Fitting an antibody to a greasy helical surface

A surface made mostly of alanine, valine, isoleucine and methionine is an awkward thing to grip. Nonpolar side chains offer few directional bonds, so a binder has to match their shape while keeping its own polar groups satisfied. That is the problem at this site on a short-chain dehydrogenase from Burkholderia sp. ABCPW 14, where helices flank a short loop.

The target, possibly one domain of the enzyme: MLNGKGIIVNTTTQSNEKDAPHVALPVDLRDWFAGKAMNAAMNAAMMTFKPSSIAIYASMSKVIAEVAYIVADAMLKARDQ

The starting antibody Fv: VH: QVQLVQSGAEVKKPGSSVKVSCKASGGSIRNHFISWVRQAPGQGLEWMGWIIPKHGTTNYAQKFQGRVIITADESSNTAYMELNSLKSEDTAVYYCAKGENYLLKLILGLDDSQSVIWGQGTMVTVSS VL: DIVLTQTPLSLPVSLGDQASISCRSSQSLVARNGQTFLHWYLQKPGQSPKLLIYKASNRASGVPDRFSGSGSGTDFTLKISRVEAEDLGVYFCSQDIDFPQITFGAGTKLELK

A model of the two together, with the target as the first chain:
Amino acid sequence: MLNGKGIIVNTTTQSNEKDAPHVALPVDLRDWFAGKAMNAAMNAAMMTFKPSSIAIYASMSKVIAEVAYIVADAMLKARDQ
Amino acid sequence: QVQLVQSGAEVKKPGSSVKVSCKASGGSIRNHFISWVRQAPGQGLEWMGWIIPKHGTTNYAQKFQGRVIITADESSNTAYMELNSLKSEDTAVYYCAKGENYLLKLILGLDDSQSVIWGQGTMVTVSS
Amino acid sequence: DIVLTQTPLSLPVSLGDQASISCRSSQSLVARNGQTFLHWYLQKPGQSPKLLIYKASNRASGVPDRFSGSGSGTDFTLKISRVEAEDLGVYFCSQDIDFPQITFGAGTKLELK
């Protein structure tokens, strides 16, 4: 079986961490919303700036995290209406 | 509405440092880029760096990396630019500018023409 | 690094003339979202620079409609349809698509003949 184990031959003993939620961490709803918003914020930044500027994303990490939690807080408020 | 008032002119000797202040009134600097730009006599504009005061995040032009330090104090609504190891070539007018909201700029790529305000400039003369 | 080249460096005019100032970039200033990160500033004698045009073609607040910006990619033009005395000074283009870096053109001095 080729493909670098991309197509995993399903063997009887293989376990996949994705199939075993027993290690899932508790997720606060705020943190869950922030996780969703972080992907969107990163994608927006990539659409705004040149690819050659990608190295600046490390310096922007605080900004992206802040945006994610601003959106998460807004989503929490919107739920309560 | 928003005004930026810079500290007064300075005369410095080569090898010394200068720290220029930029105090905002009529609006907070917290969530905006504060940029520093200089202009040597009879020359064009040269960007030195910026800060996002809320985070203290800075970026500097490569030419000034290692010599410039940009800081901000949110409580006094003031940004600062310190330039070290001064040379005669550093003789210039130094401007601060309050730019766009950093969230609008970085995430949405939006500009707000109303948010771009310049200080009056500070003449720094470096002579031996 | 992105280089902005302005032409001409000096533009003598008579009041009432149309003026045209060019800014060329060594690289495209168009982002993937289609926005163009080229801006124009005017510095009048003895004053700090003021934003005139943002994103190639948008006039800043309070800027008269005799000013217009155009262009895309690497080639940009600022036009003044009828020069007035208050328009004299130095015009700078700037770019910030190479964020965090910001650069300026060398300037074009608009002056009376």

Every structure and change in binding here is computed, not measured. Numbering is sequential along each chain. Binder residues are marked VH or VL, and unmarked residues belong to the target.

Round 1 makes VL Ser28→Arg/Asp98→Asn, and predicted affinity stays about level. Neither the starting design nor this variant settles into a reliable pose, so there are no contacts to compare. The starting design stays.

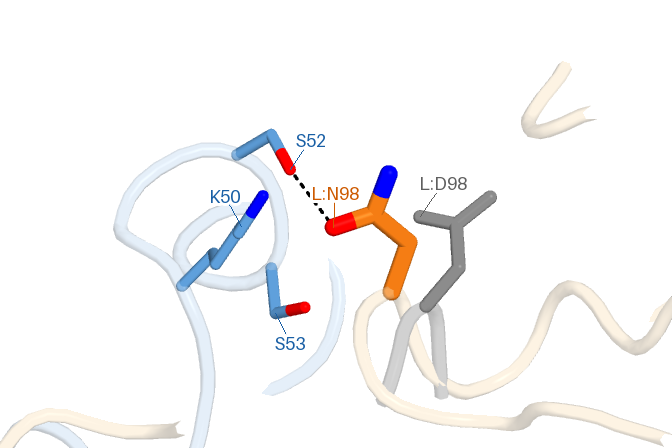
VL Asp98→Asn near target Lys50, Ser52 and Ser53, with the old side chain gray, the new one orange and the target blue. Throughout, dashed lines are the polar contacts of just the one model drawn; the text follows the consensus of the predictions, so the two can differ.

Round 2's VH Lys54→Arg/Asn59→Ile variant is predicted to bind more tightly than the starting design. A credible pose appears, with VH Arg54 in CDR-H2 resting against Ile70, although VH Ile59 finds no consistent partner. Arginine's broad, flat end may suit that nonpolar surface, but neither mutation can be credited alone. Both carry forward.

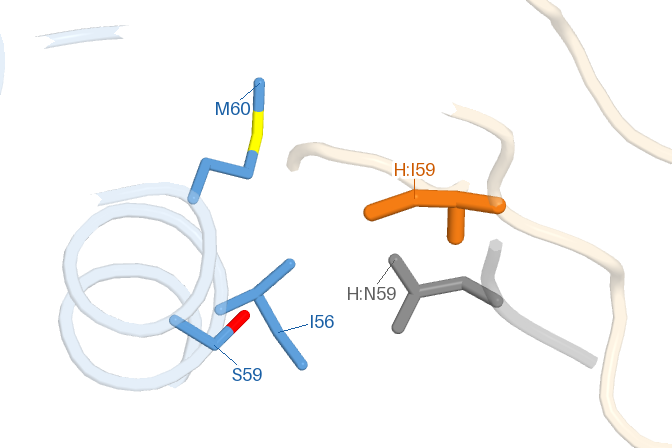
VH Asn59→Ile near target Ile56, Ser59 and Met60.

In round 3, the VH Leu103→Ile mutant is expected to bind more avidly than the best design so far. Leucine at this CDR-H3 position touches Val67, while isoleucine also reaches Ile70, a helical turn away. Branching nearer the backbone seems to fit the helix better, and the mutation is kept.

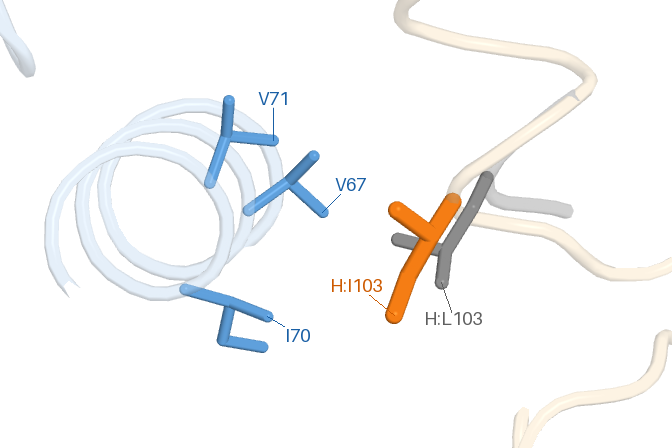
VH Leu103→Ile beside target Val67, Ile70 and Val71.

Swap in VH His55→Asn/Ile107→Leu for round 4, and the modelled binder ends up weaker. In CDR-H2, VH Asn55 retains histidine's hydrogen bond to Glu66 but loses Val63. In CDR-H3, VH Leu107 keeps Ala41 and trades Val67 for Ala40. The pose shifts, and VH Arg54 gains a salt bridge to Asp73, but other packing on Met60 and Val63 goes, which may be the cost. The pair is dropped.

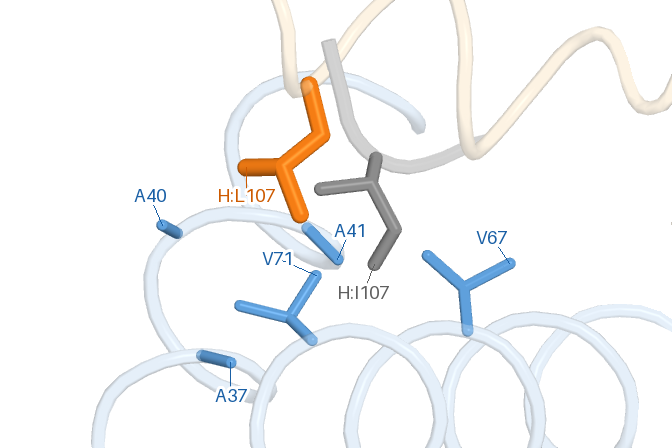
VH Ile107→Leu among target Ala40, Ala41, Val67 and Val71.

Round 5 makes VL Pro100→Glu, and predicted affinity falls steeply. The CDR-L3 proline lies against Ile56, whereas the glutamate variant has no dependable pose. Replacing a rigid, nonpolar ring with a flexible acid probably harms both loop shape and packing. Proline stays.

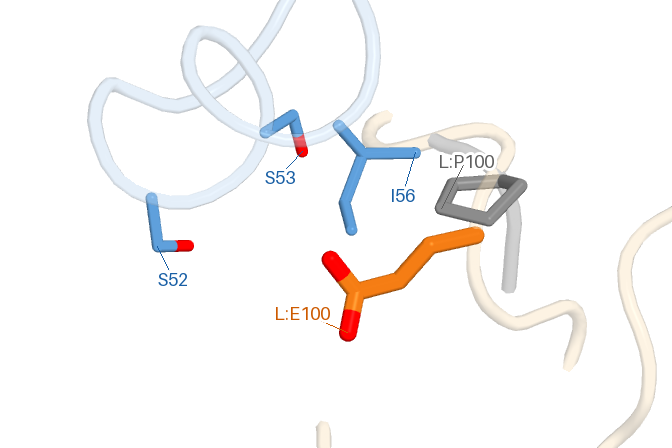
VL Pro100→Glu, laid onto the earlier design's pose, near target Ser52, Ser53 and Ile56.

Round 6's variant, VH Tyr102→His with VL Ser28→Asn, is predicted to bind less tightly than the best design so far. The CDR-H3 tyrosine covers Val63 and Val67, but the smaller histidine only grazes Phe49, and the pose moves. VL position 28 just brushes Lys50 either way. Lost helix packing is the likelier cause, though it is not isolated. Neither mutation is kept.

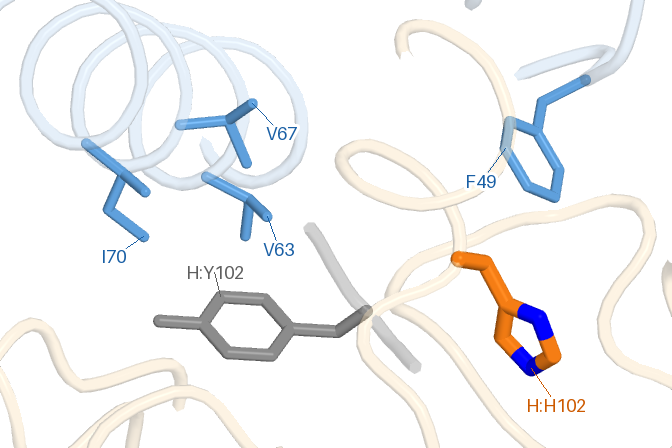
VH Tyr102→His with target Phe49, Val63, Val67 and Ile70.

In round 7, the mutant combining VH Thr57→Ala and VL Phe99→Tyr is expected to bind far less avidly. Beforehand, VH Thr57 touches Val63, and VL Phe99 in CDR-L3 nestles against Phe49 and Met60, with a backbone hydrogen bond to Ser53. Afterwards no pose is convincing. Trimming the threonine or pushing a hydroxyl into a greasy spot could each be responsible, and both are discarded.

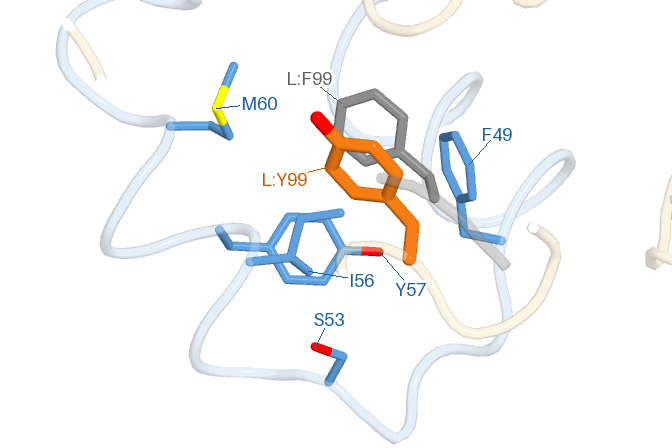
VL Phe99→Tyr among target Phe49, Ile56, Tyr57 and Met60.

Swap in VH His55→Asn with VL Phe37→Arg for round 8, and the modelled binder ends up much stronger. VL Arg37 in CDR-L1 keeps phenylalanine's contact with Thr48 and adds Phe49, perhaps thanks to its longer reach. As the pose shifts, VH Asn55 leaves Val63 and Glu66 for Ile70, VH Thr57 takes over the hydrogen bond to Glu66, and VH Trp50 moves from Met60 to Val63. The same asparagine appears in round 4's weaker pair, so its setting seems to matter. Both mutations carry forward, with the credit undivided.

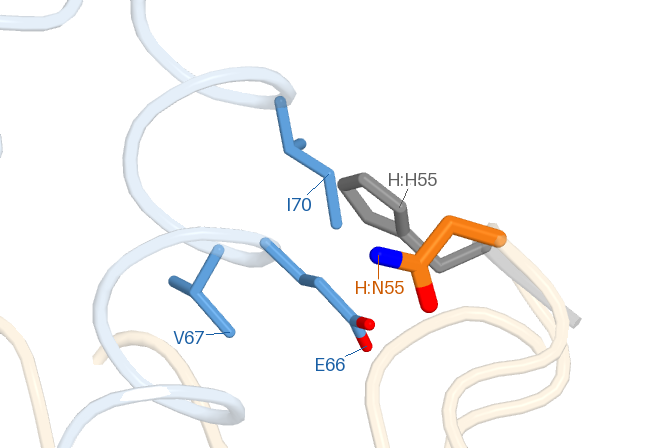
VH His55→Asn, with the old binder laid onto the new pose, near target Glu66, Val67 and Ile70.

Round 9 makes VH Asn31→Arg, and predicted affinity is essentially flat. Neither side chain at this CDR-H1 position holds a lasting contact, so the added charge seems to have nothing to act on. Asparagine stays.

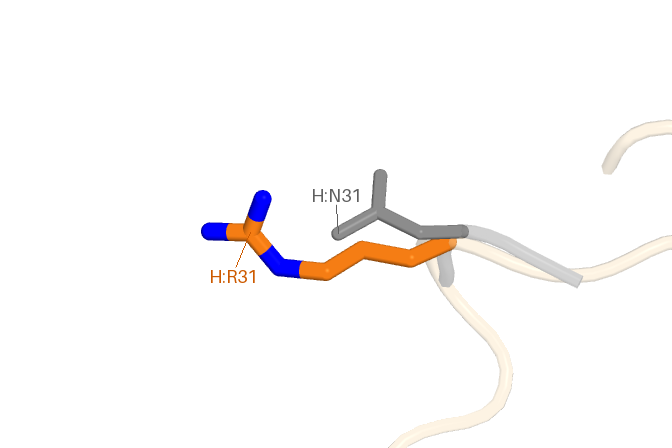
VH Asn31→Arg, with no target residue close enough to draw.

Round 10's VH Ile52→Lys variant is predicted to bind far less tightly than the best design so far. The CDR-H2 isoleucine only skims Val67, while lysine lies against Glu66. Despite gains elsewhere, VH Asn55 loses Ile70 and VH Thr57 loses its packing on Val63 and Glu66. Isoleucine may matter mainly by positioning its neighbors, and it remains.

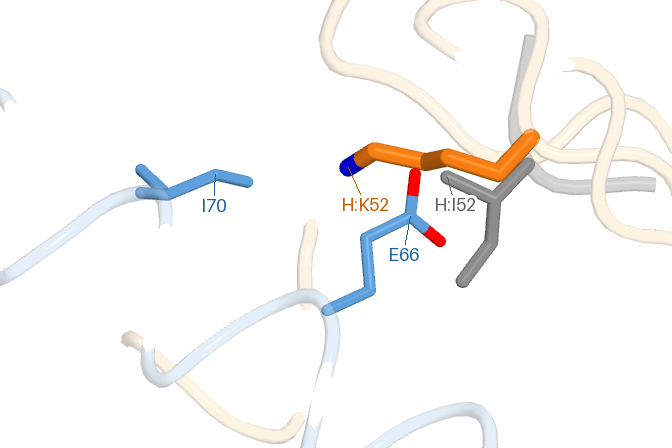
VH Ile52→Lys, with the old binder laid onto the new pose, near target Glu66 and Ile70.

In round 11, the VH Asn31→Arg/Ile107→Leu mutant is expected to bind about as well as the best design so far. VH Arg31 again has no stable partner, and VH Leu107 exchanges Val67 for Ala41. One nonpolar contact apparently substitutes for another in this pose. Neither mutation is adopted.

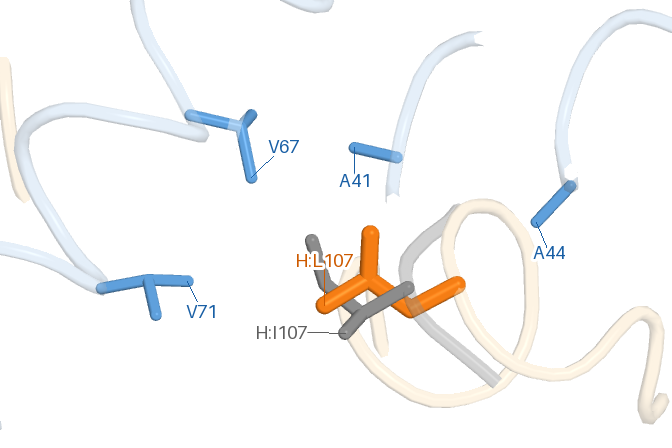
VH Ile107→Leu among target Ala41, Ala44, Val67 and Val71.

Swap in VH Asp111→Pro with VL Gln101→Ile for round 12, and the modelled binder ends up much weaker. VH position 111 has no regular target contact before or after, and VL position 101 touches Ile56 either way, so the direct contacts explain little. Proline might distort CDR-H3. Elsewhere, VH Asn55 trades Ile70 for a hydrogen bond to Glu66, and VH Thr57 loses Val63. The pair is set aside.

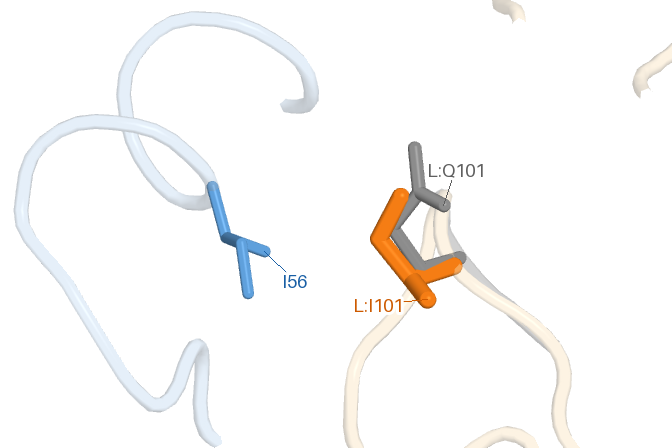
VL Gln101→Ile beside target Ile56.

Round 13 makes VH Arg30→Ser/Ile52→Lys, and predicted affinity drops sharply. VH position 30 holds no persistent contact in either form. VH Lys52 now forms a salt bridge with Glu66, but VH Arg54 and VH Asn55 both leave Ile70, and VH Thr57 leaves Val63. Read alongside round 10, this suggests the ion pair cannot repay the lost packing. Neither mutation is kept.

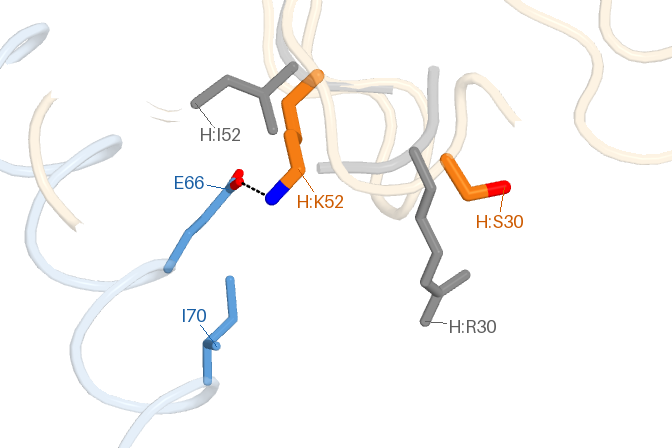
VH Arg30→Ser/Ile52→Lys, with the old binder laid onto the new pose, and target Glu66 and Ile70.

Round 14's VL Ile97→Phe variant is predicted to bind less tightly. Both CDR-L3 residues sit against Phe49 and Lys50 and make a backbone-to-backbone hydrogen bond with Lys50. The differences lie farther off: VH Trp50 loses Val63, VH Asn55 loses Ile70, and VH Asn55 replaces VH Thr57 in bonding to Glu66. The bulkier ring may nudge the whole Fv, so isoleucine stays.

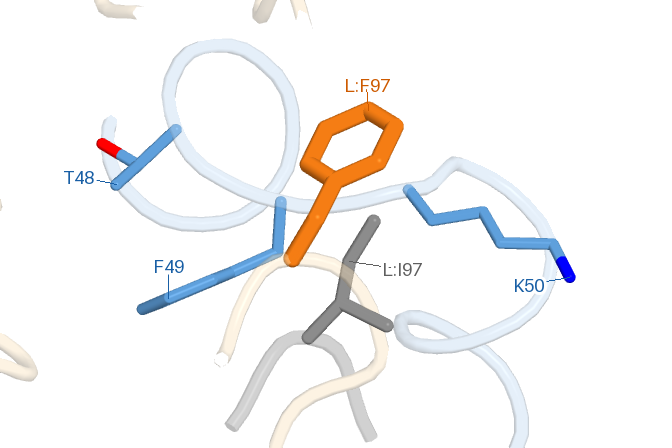
VL Ile97→Phe beside target Thr48, Phe49 and Lys50.

In round 15, the mutant combining VH Glu100→Asp and VL Pro100→Glu is expected to bind far less avidly. Neither acid at VH position 100 engages the target consistently. VL Pro100 covers Ser59 and Met60 in the current pose, while its replacement touches only Ile56, and several CDR-H2 contacts rearrange. Round 5 makes the lost proline the main suspect. Both mutations are dropped.

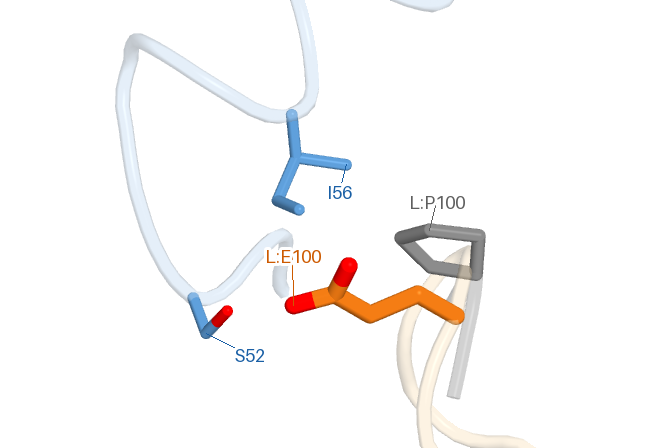
VL Pro100→Glu, with the old binder laid onto the new pose, near target Ser52 and Ile56.

Swap in VL Arg32→Phe for round 16, and the modelled binder performs much like the best design so far. Phenylalanine at this CDR-L1 position gives up arginine's packing on Met46 and hydrogen bond to its backbone, but picks up Lys50. Packing on Met47 and the backbone-to-backbone bond with it survive, which may explain the tolerance. Arginine stays.

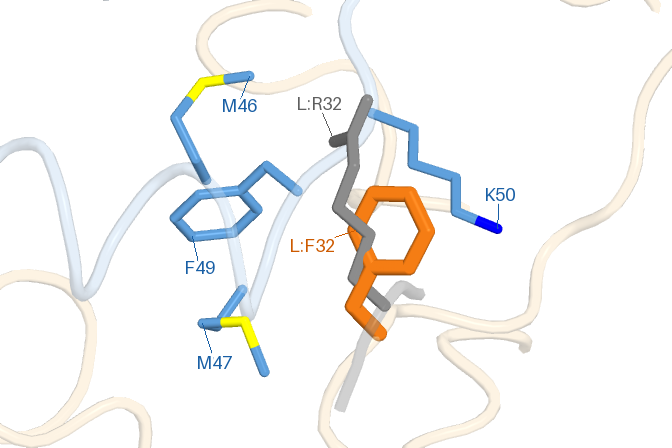
VL Arg32→Phe among target Met46, Met47, Phe49 and Lys50.

The overall best is the round 8 design, carrying VH Lys54→Arg/His55→Asn/Asn59→Ile/Leu103→Ile and VL Phe37→Arg. It is predicted to bind far better than the start, with moderate confidence in its interface.

Its sequence: VH: QVQLVQSGAEVKKPGSSVKVSCKASGGSIRNHFISWVRQAPGQGLEWMGWIIPRNGTTIYAQKFQGRVIITADESSNTAYMELNSLKSEDTAVYYCAKGENYILKLILGLDDSQSVIWGQGTMVTVSS VL: DIVLTQTPLSLPVSLGDQASISCRSSQSLVARNGQTRLHWYLQKPGQSPKLLIYKASNRASGVPDRFSGSGSGTDFTLKISRVEAEDLGVYFCSQDIDFPQITFGAGTKLELK

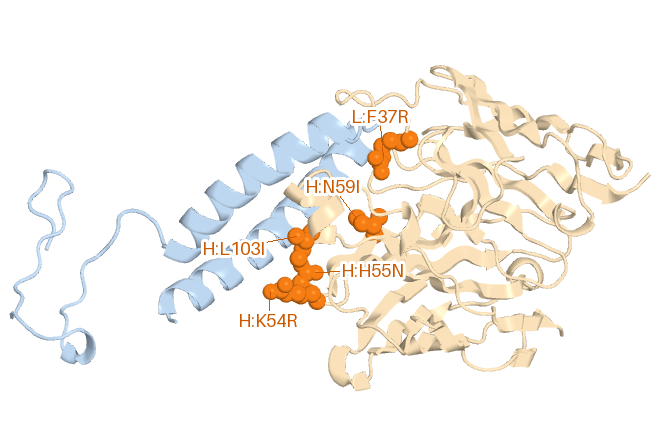
The whole final complex, target pale blue and binder pale orange, with side chains that differ from the start as orange spheres.

The predictions favor a binder that covers the nonpolar helix face while holding the neighboring loop. Val63, Val67 and Ile70 want close packing, supplied by VH Trp50, Arg54, Asn55, Thr57, Ile59, Tyr102 and Ile107, with VH Thr57 also offering a hydrogen bond to Glu66. Around Phe49 and Met60, the favored side chains are largely nonpolar: branched VL Ile97 and VH Leu106, aromatic VL Phe99 and rigid VL Pro100, joined by the long VL Arg37. The stretch from Met46 to Ser52 takes hydrogen bonds, many through its backbone, from VL residues including Arg32, Ile97 and Asp98.

The predictions argue against glutamate at VL 100, an aromatic ring at VL 97 and lysine at VH 52, even when it pairs with Glu66. Less certainly, they discourage shrinking VH Thr57 or VH Tyr102, adding a hydroxyl to VL Phe99, or altering VH Asp111 and VL Gln101 together. Above all, they favor keeping the packing on Val63 and Ile70 over trading it for a new polar bond.